Designing a minibinder against MraZ

We start with a 92-residue helical minibinder and its target, the bacterial transcriptional regulator MraZ.

Target sequence: MQVDYFERKLDDKRRLTMPAELREEFASGVVLTRGFGKYLHLYPRRVWDKEVESALQGSILDERIADLNVKFRRGKTASTLDQKQGRVTVEQHLLDYAGIDREIVAVRAGAYFRVMAADVADVD

Starting design: SEEEKEEEMMDILFTGGVMDVIAGLNQSAEELDKMSEEEREAQKEEFVEMLKEAFKENGVPESPLAEKYLKDFAEVYDVLFENIKAMAAEAQ

Here is the predicted structure of the unmutated complex.
């Protein structure tokens, strides 16, 4: 059964414990980045490399795309991966962006999860 | 300055929007070569409107600079569309 929704409380070191059911999916690692609104994208590293990183690579002649690649790589959170404990550290600037204190909700959106503050996640 | 904060917010929202474009296009990657020009333009307009609404929700005023971000975003969509379509064709 695929997990499409989960709730977590970050620990004292801002670590998110992945549900056991998702650890194989995220075994390659975790990438966290900003979304459109007050939420984050949570990717399995394999998906990030195949779908996101690849889409941004190549010869980019458009000045905006070249600038985006620089800002994206400098501004994205390289997630600390703890595959043995199933924990990932969420950097403070991402928590600030999403308005997350300690309680989060994650909702699957295709190949990734949207992660948001529990009080913002009014999903039914 | 306020102008620098607004520009930083636009950069942040632009980058987040690019992530949503990539995610959306990859969800239908094998169907991209079947999309008509009208369907592609409609989807692009939907993404641009989402960014415009994100600007409004985050206190970014209408301005020539904000309009440039929206126009650049539309161009980025087109680049990403072709890149993801090409990657899907190579994966077969």
């Amino acid at each position: 059964m695929q997990v499409d929704y989960f709730e977590r409380k970050l620990d004292d070191k801002r670590r998110l414990t992945m549900p056991a059911e998702l650890r194989e999916e995220f075994a390659s690692g975790v990438v966290l980045t900003r979304g459109f609104g007050k939420y984050l994208h949570l990717y399995p590293r394999r998906v990030w490399d195949k779908e996101v990183e690849s889409a941004l690579q190549g010869s980019i002649l458009d000045e905006r795309i070249a600038d985006l690649n620089v800002k994206f790589r400098r501004g994205k959170t390289a997630s600390t991966l703890d595959q043995k404990q199933g924990r990932v550290t969420v950097e403070q600037h991402l928590l600030d962006y999403a308005g997350i204190d300690r309680e989060i909700v994650a909702v699957r959106a295709g190949a990734y999860f949207r992660v948001m503050a529990a009080d913002v996640a009014d999903v039914d | 300055s306020e102008e620098e904060k607004e520009e930083e917010m636009m950069d942040i929202l632009f980058t987040g929007g690019v992530m949503d474009v990539i995610a959306g296009l990859n969800q239908s990657a094998e169907e991209l070569d079947k999309m008509s020009e009208e369907e592609r333009e409609a989807q692009k307009e939907e993404f641009v409107e989402m960014l415009k609404e994100a600007f409004k929700e985050n206190g970014v005023p209408e301005s020539p600079l904000a309009e440039k971000y929206l126009k650049d975003f539309a161009e980025v969509y087109d680049v990403l569309f072709e890149n993801i379509k090409a990657m899907a064709a190579e994966a077969q």

The binder's first helix lies across the target, with Met19 in a largely hydrophobic patch and Asp20 hydrogen bonding to target Tyr39 and His41. The second helix gathers around target Phe36, on a loop, while the third rests against target Ser54, Ala55 and Ile65. Nothing here is measured; every structure and every effect is a prediction.

Round 1. Binder Leu51, in the second helix, touches target Phe36. In the third, Val76 meets target Ile65, Val79 grazes it, and Leu80 rests on target Ala55. Is predicted complex formation favoured or disfavoured by Leu51→Arg, Val76→Ile, Val79→Asp and Leu80→Ile?

Result: Disfavoured, so the start remains our working design. No reliable pose emerges. Placing charges beside hydrophobic partners may be costly, though no single replacement can be blamed.

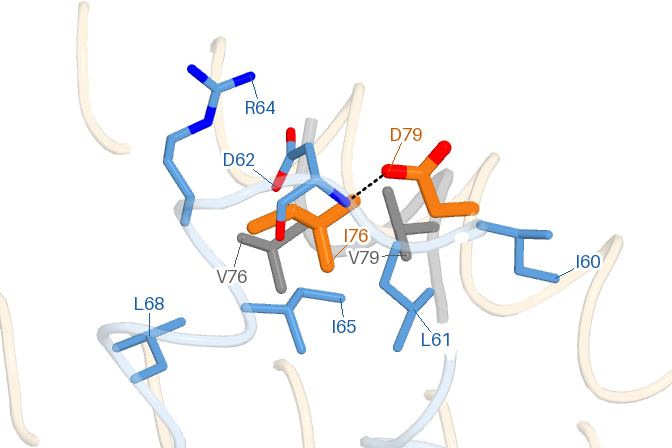
Val76→Ile and Val79→Asp near target Leu61 and Ile65, with old side chains gray, new ones orange and target residues blue. In every panel, a dashed line is a polar contact in that particular model; the description keeps to bonds found in a majority of the models.

Round 2. In the first helix, Ile12 touches target Arg34 and Tyr97, Thr15 meets target Phe72, and Met19 reaches target Thr33, Tyr43, Trp48, Val52 and Phe72. Binder Tyr69 has no steady partner. Is the variant with Ile12→Val, Thr15→Ala, Met19→Leu and Tyr69→Arg expected to lose affinity?

Result: No, predicted affinity is roughly preserved, and the working design stays. Val12 and Ala15 keep the old contacts, and Arg69 finds none. Leu19 loses target Tyr43 and Val52, but perhaps covers enough of the patch to get by.

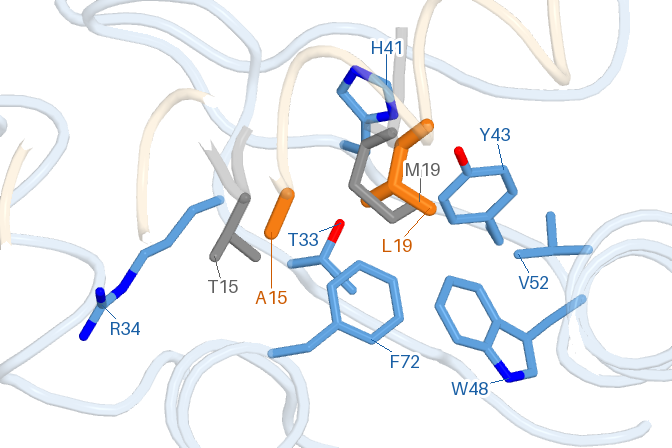
Met19→Leu and Thr15→Ala beside target Tyr43, Trp48 and Phe72.

Round 3. In the third helix, Leu80 and Met87 both lean on target Ala55, and Met87 also meets target Ser54. Is the variant with Leu80→Lys and Met87→Gly modelled as a poorer binder than the working design?

Result: Yes, a poorer predicted binder, with no dependable pose. Lysine brings charge to a nonpolar contact, while glycine removes a side chain and tends to loosen helices; either could be responsible.

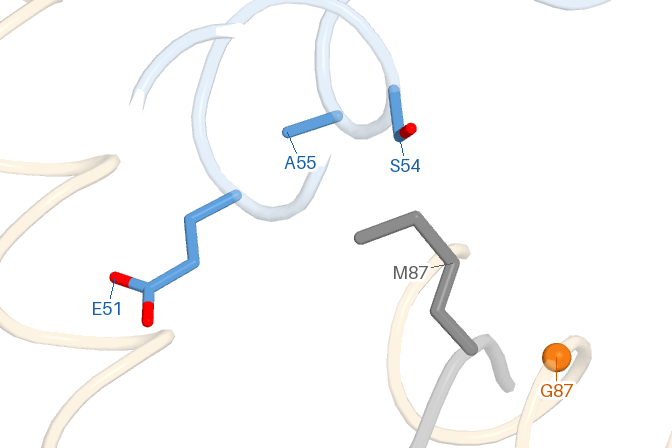
Met87→Gly near target Glu51, Ser54 and Ala55, with the variant laid onto the earlier design's pose.

Round 4. Asn26, in the first helix, lies against target Glu51 and hydrogen bonds to its backbone. Suppose someone makes the replacement Asn26→Leu. Would that be an upgrade for predicted binding?

Result: Yes, a predicted upgrade, and Leu26 joins the working design. It gives up the hydrogen bond but still touches target Glu51, and binder Asp20 now also presses against target Tyr39. Leucine suits a helix better than asparagine does, which may outweigh the lost bond.

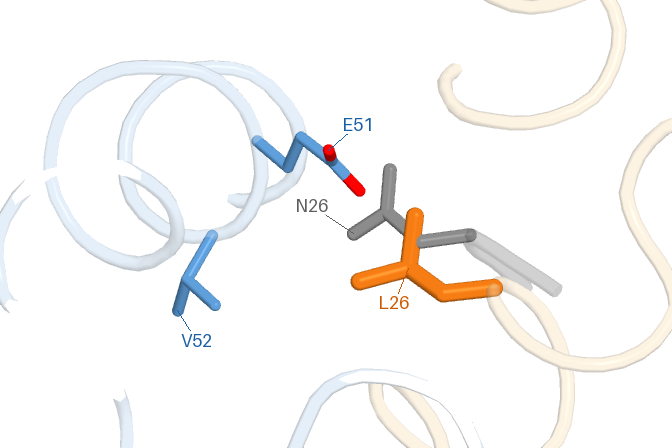
Asn26→Leu beside target Glu51 and Val52.

Round 5. Gly16, in the first helix, just brushes target Arg34, Gly35 and Phe36, while Tyr69, in the third, makes no lasting target contact. Which direction does computed affinity move with Gly16→Tyr and Tyr69→Trp?

Result: Steeply downward, and the variant cannot be placed with confidence. A glycine so near the target probably leaves no room for an aromatic ring, although Trp69 could also disturb the binder's fold.

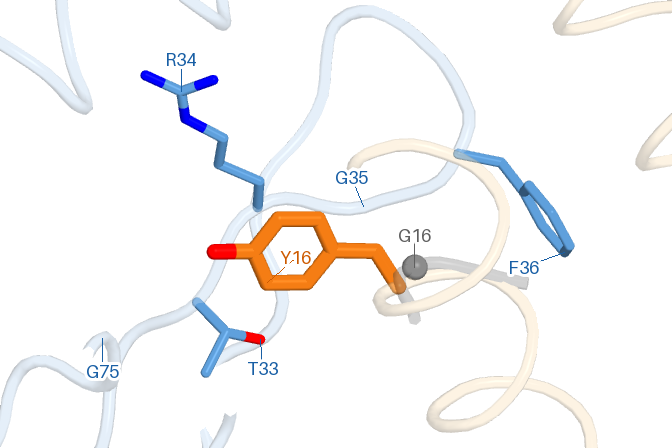
Gly16→Tyr beside target Arg34, Gly35 and Phe36.

Round 6. Binder Asp20 hydrogen bonds to target Tyr39 and the Phe36 backbone, and forms a salt bridge with target Arg114. Binder Asp11 pairs with target Lys71, Ala54 grazes target Phe36, and Met87 covers target Glu51, Ser54 and Ala55. Do Asp11→Glu, Asp20→Ala, Ala54→Asn and Met87→Ile sacrifice predicted binding strength?

Result: Yes, a great deal of predicted strength is sacrificed, and no convincing pose remains. Alanine can make none of Asp20's side-chain bonds, so it is a natural suspect among the four.

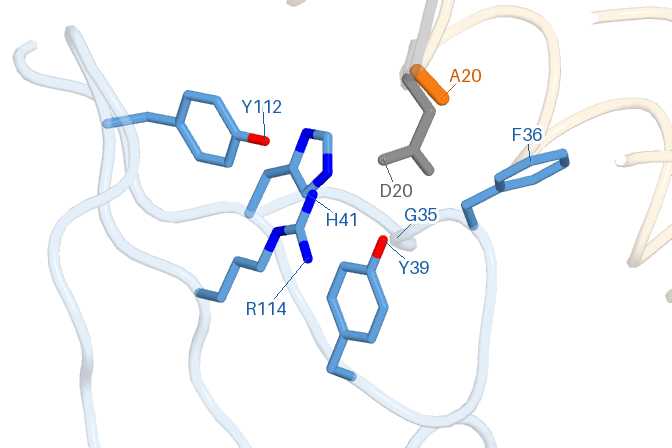
Asp20→Ala among target Phe36, Tyr39 and Arg114.

Round 7. Binder Asp20 still sits against target Phe36 and Tyr39, its charge paired with target Arg114. Is modelled complex formation favoured or disfavoured by Asp20→Leu alone?

Result: Strongly disfavoured, with no trustworthy pose. This time the effect belongs to one position. Leucine branches much as aspartate does but has no carboxylate, which suggests that this site depends on charge and hydrogen bonding more than on shape.

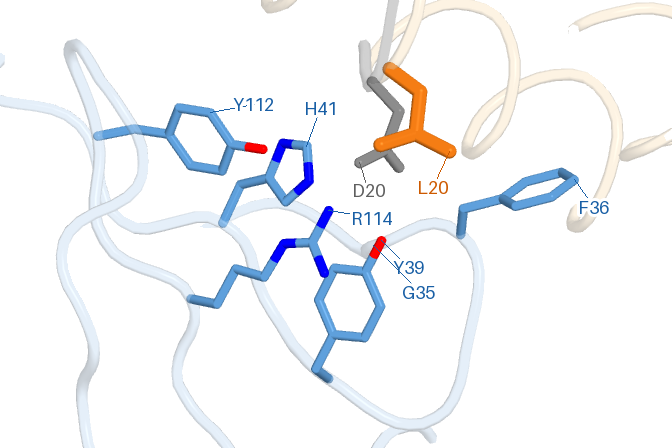
Asp20→Leu among target Tyr39, His41 and Arg114.

Round 8. Ile22, in the first helix, nestles against target Val52 and Leu56. Is the Ile22→Tyr variant predicted to lose affinity?

Result: Yes, predicted affinity falls sharply, and the binder's placement becomes uncertain. This aliphatic patch on a target helix probably cannot accommodate a long, rigid ring with a polar tip.

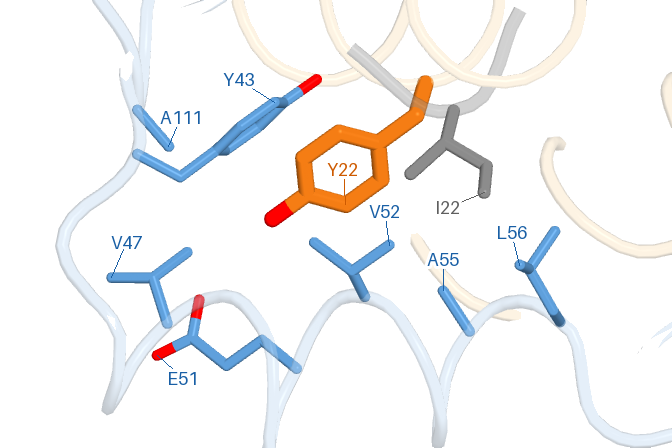
Ile22→Tyr beside target Val52, Ala55 and Leu56.

Round 9. Binder Asp20 bonds to target Phe36, Tyr39 and Arg114, while Ala54, in the second helix, skims that same Phe36. Is the variant with Asp20→Phe and Ala54→Ile expected to be a poorer binder than the working design?

Result: Yes, a poorer predicted binder, without a clear pose. Aromatic neighbours apparently do not compensate phenylalanine for the missing polar bonds, though the bulkier Ile54 may contribute too.

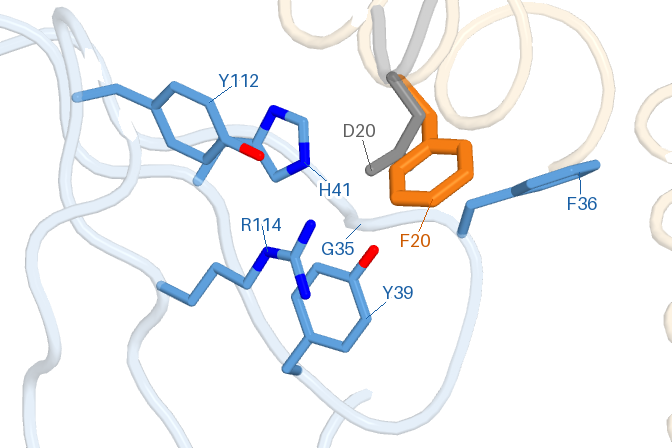
Asp20→Phe among target Phe36, Tyr39 and His41.

Round 10. Binder Asp11 pairs with target Lys71, Ile22 touches target Val52 and Leu56, and the binder's Met50 and Leu51 both meet target Phe36. Suppose we swap in Asp11→Glu, Ile22→Met, Met50→Thr and Leu51→Phe. Would that upgrade predicted binding?

Result: No, it is a large predicted downgrade. With no reliable pose, contacts cannot tell us why. Shrinking one neighbour of target Phe36 while enlarging another might spoil the fit around its ring.

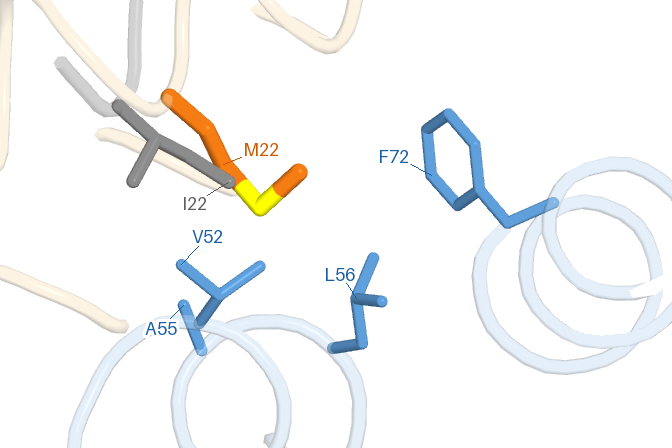
Ile22→Met beside target Val52, Leu56 and Phe72.

Round 11. Binder Ala23 rests on target Tyr112, and Ala54 brushes target Phe36. Binder Leu80 and Met87 share target Ala55, with Met87 extending to target Glu51 and Ser54. Which way does predicted affinity move with Ala23→Leu, Ala54→Gly, Leu80→Met and Met87→Val?

Result: Far downward, leaving no credible pose. Leucine may crowd target Tyr112, and glycine and valine may weaken their helices, but these effects cannot be separated.

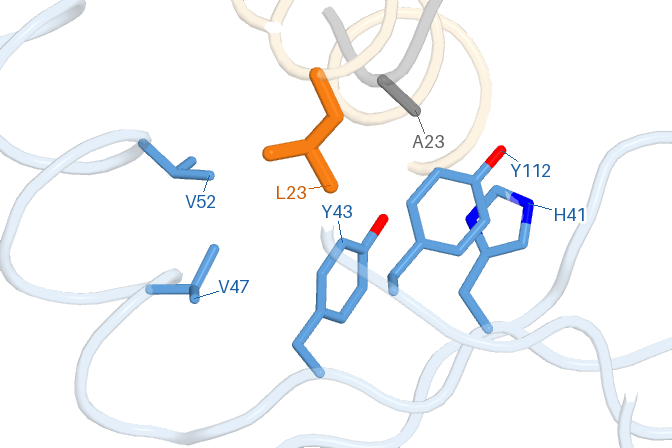
Ala23→Leu near target His41, Tyr43 and Tyr112.

Round 12. Thr15, in the first helix, touches target Phe72, while Pro64, in the third, has no steady target partner. Do Thr15→Ala and Pro64→Glu sacrifice computed binding strength?

Result: No, computed strength improves, and both enter the working design. Ala15 still meets target Phe72, Glu64 stays out of contact, and binder Phe73 now reaches target Phe36. Both new residues generally favour helices more than the old ones, so the gain may come through the binder's own structure.

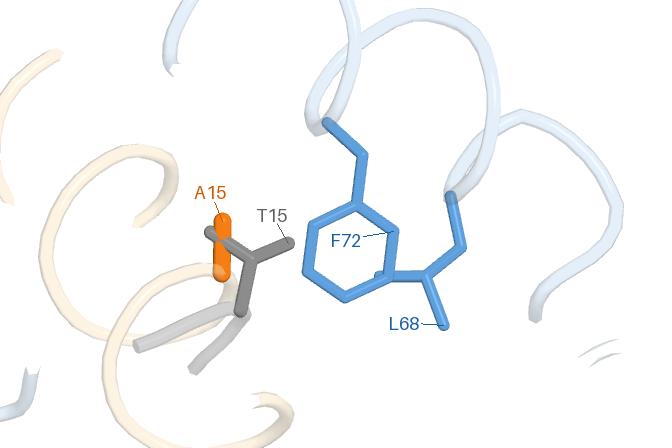
Thr15→Ala beside target Leu68 and Phe72.

Round 13. Along the first helix, Ile12 touches target Arg34 and Tyr97, Ala23 meets target Tyr112, and Gln27 grazes target Gly110. Is the variant with Ile12→Pro, Ala23→Glu and Gln27→Leu a poorer predicted binder than the working design?

Result: Yes, it is modelled as poorer, and it sits differently. Pro12 moves to target Phe72, Glu23 touches target Leu56 and pairs with target Arg73, and Leu27 meets target Val31, Val47 and Val52, with backbone hydrogen bonds to target Arg46 and Val47. Proline in a helix, or a charge replacing a small alanine, may undermine the earlier arrangement.

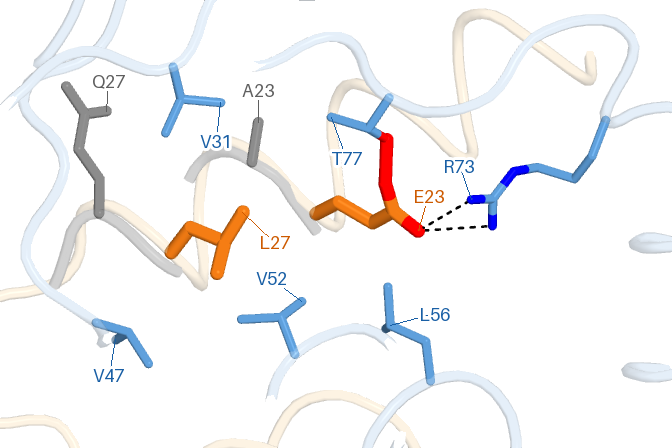
Gln27→Leu and Ala23→Glu near target Val47, Leu56 and Arg73, with the old binder laid onto the new pose.

Round 14. Binder Gly16 skims target Arg34, Gly35 and Phe36, and Met19 now lies against target Tyr43, Trp48 and Phe72. Binder Ala54 grazes target Phe36, and Ile84 rests on target Ala55. Suppose we introduce Gly16→Ala, Met19→Ile, Ala54→Ser and Ile84→Val. Would that be an upgrade for modelled binding?

Result: Yes, a predicted upgrade, and all four are carried forward. Ala16 settles against target Arg34 and Gly35, Ile19 adds target His41 to its partners, and binder Ser54 hydrogen bonds to the target's Phe36 backbone. Val84 only brushes target Ala55. Together, the small additions plausibly make a snugger fit.

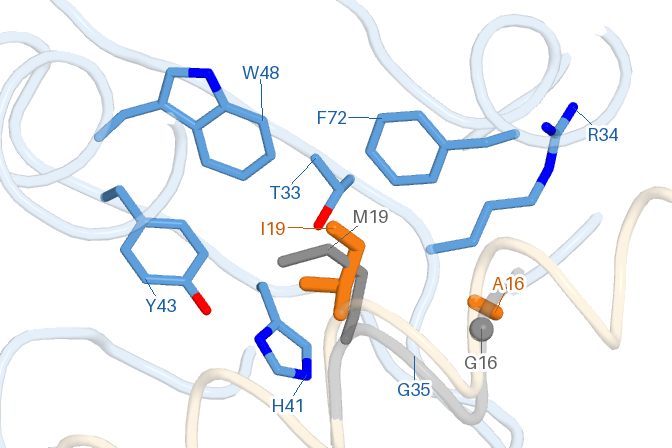
Met19→Ile and Gly16→Ala among target Arg34, Gly35, His41 and Trp48.

Round 15. Binder Ala15 touches target Phe72, Val84 brushes target Ala55, and Asp20 bonds to target Phe36, Tyr39, His41 and Arg114. Is computed complex formation favoured or disfavoured by Ala15→Ile, Asp20→Lys and Val84→Arg?

Result: Heavily disfavoured, with the pose left in doubt. Lysine would put a positive charge beside target Arg114, probably turning attraction into repulsion, and Ile15 may add crowding.

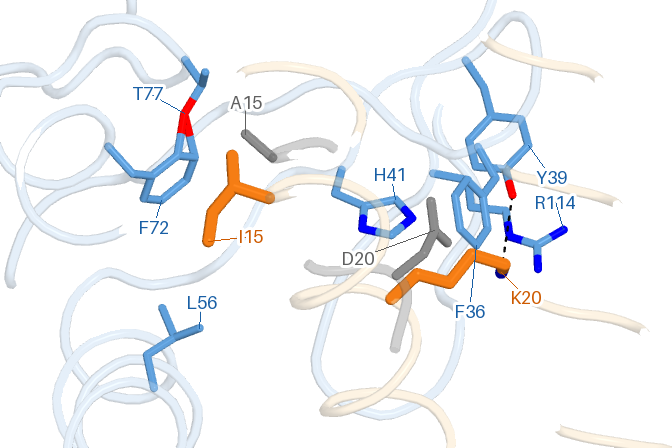
Asp20→Lys and Ala15→Ile near target Tyr39, Phe72 and Arg114.

Round 16. Val79, in the third helix, now touches Ser59 on a target loop. Does the Val79→Ile variant lose predicted affinity?

Result: No, predicted affinity is about the same, and the working design keeps valine. Isoleucine meets the same serine, so its extra carbon seems to find nothing useful to do.

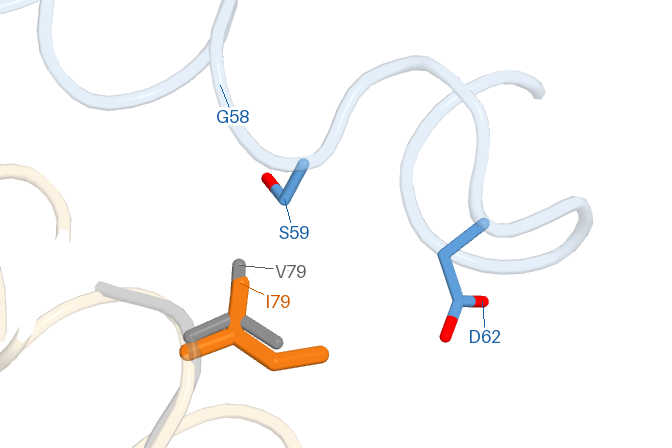
Val79→Ile beside target Gly58, Ser59 and Asp62.

Round 17. Binder Asp20 holds its bonds to target Phe36, Tyr39, His41 and Arg114. Ser28, further along that helix, has no steady partner, and binder Leu51 touches target Phe36. Which direction does modelled affinity move with Asp20→Glu, Ser28→Ile and Leu51→Met?

Result: Upward, and all three join the working design. Glu20 keeps every polar bond and also lies against target His41. Met51 stays on target Phe36, binder Phe47 loses its contact with that ring, and Ile28 finds no partner. The longer acid may fit better, but its effect is not isolated.

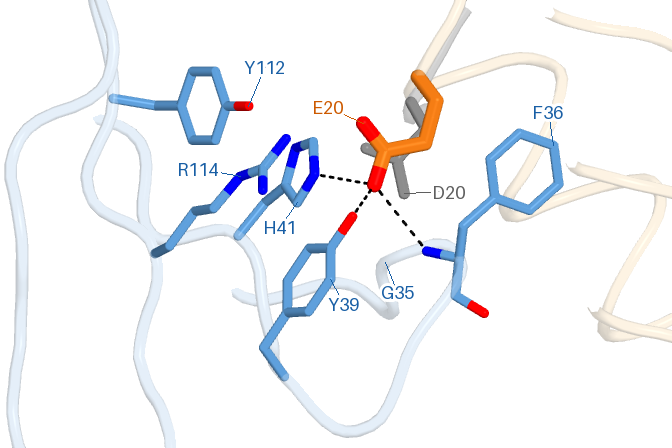
Asp20→Glu among target Phe36, Tyr39, His41 and Arg114.

Round 18. Binder Leu13 touches target Tyr97, and Ala16 meets target Arg34 and Gly35. The binder's Glu20 and Ser54 both bond to the target's Phe36 backbone, with Glu20 also engaging target Tyr39, His41 and Arg114. Do Leu13→Ala, Ala16→Arg, Glu20→Gln and Ser54→Asp sacrifice expected binding strength?

Result: Yes, predicted strength drops severely, and no secure pose is found. Glutamine cannot form the salt bridge, and arginine probably overfills position 16, though the other replacements may also matter.

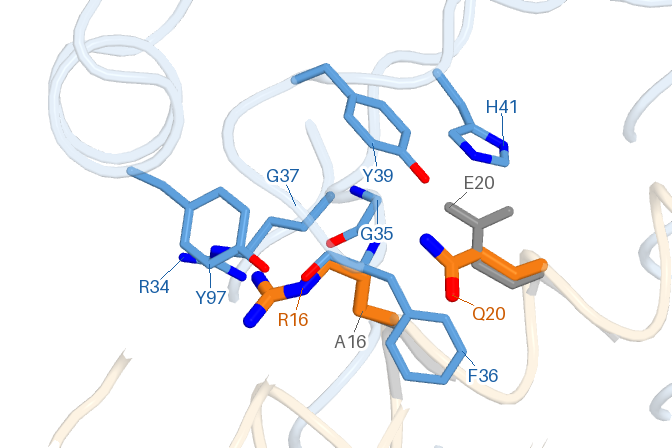
Glu20→Gln and Ala16→Arg near target Arg34, Phe36 and Tyr39, with the variant laid onto the earlier design's pose.

The best design overall comes from round 17 and is predicted to bind far better than the start, with a confidently modelled interface. It carries Thr15→Ala, Gly16→Ala, Met19→Ile, Asp20→Glu, Asn26→Leu, Ser28→Ile, Leu51→Met, Ala54→Ser, Pro64→Glu and Ile84→Val.

Final design: SEEEKEEEMMDILFAAGVIEVIAGLLQIAEELDKMSEEEREAQKEEFVEMMKESFKENGVPESELAEKYLKDFAEVYDVLFENVKAMAAEAQ

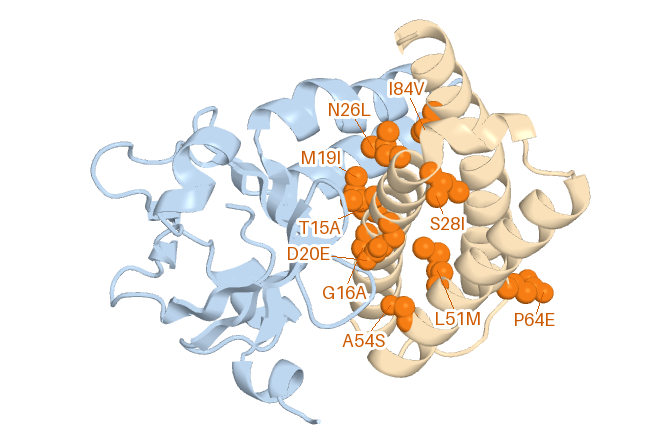
The final complex, with the target pale blue, the binder pale orange and side chains that differ from the start as orange spheres.

So what does MraZ want from a binder? The predictions favour an acid at binder position 20, bonding to target Tyr39, His41, Arg114 and the Phe36 backbone. Around it on the first helix, they favour small residues at 15, 16 and 23, aliphatic side chains at 19 and 22 for the target's hydrophobic patch, and leucine at 26. Binder Asp11 retains its salt bridge to target Lys71.

The other helices lend support. In the favoured design, hydrophobic residues at binder positions 50, 51 and 73 surround target Phe36, serine at 54 bonds to its backbone, and Asn83 and Met87 hold target Ala55.

The predictions argue most directly against leucine at 20 and tyrosine at 22, each tested alone, and every variant lacking the acid at 20 fares worse. More tentatively, since those replacements come in groups, they discourage bulk at 16 or 23, charge at hydrophobic contacts, and new proline or glycine in the contacting helices.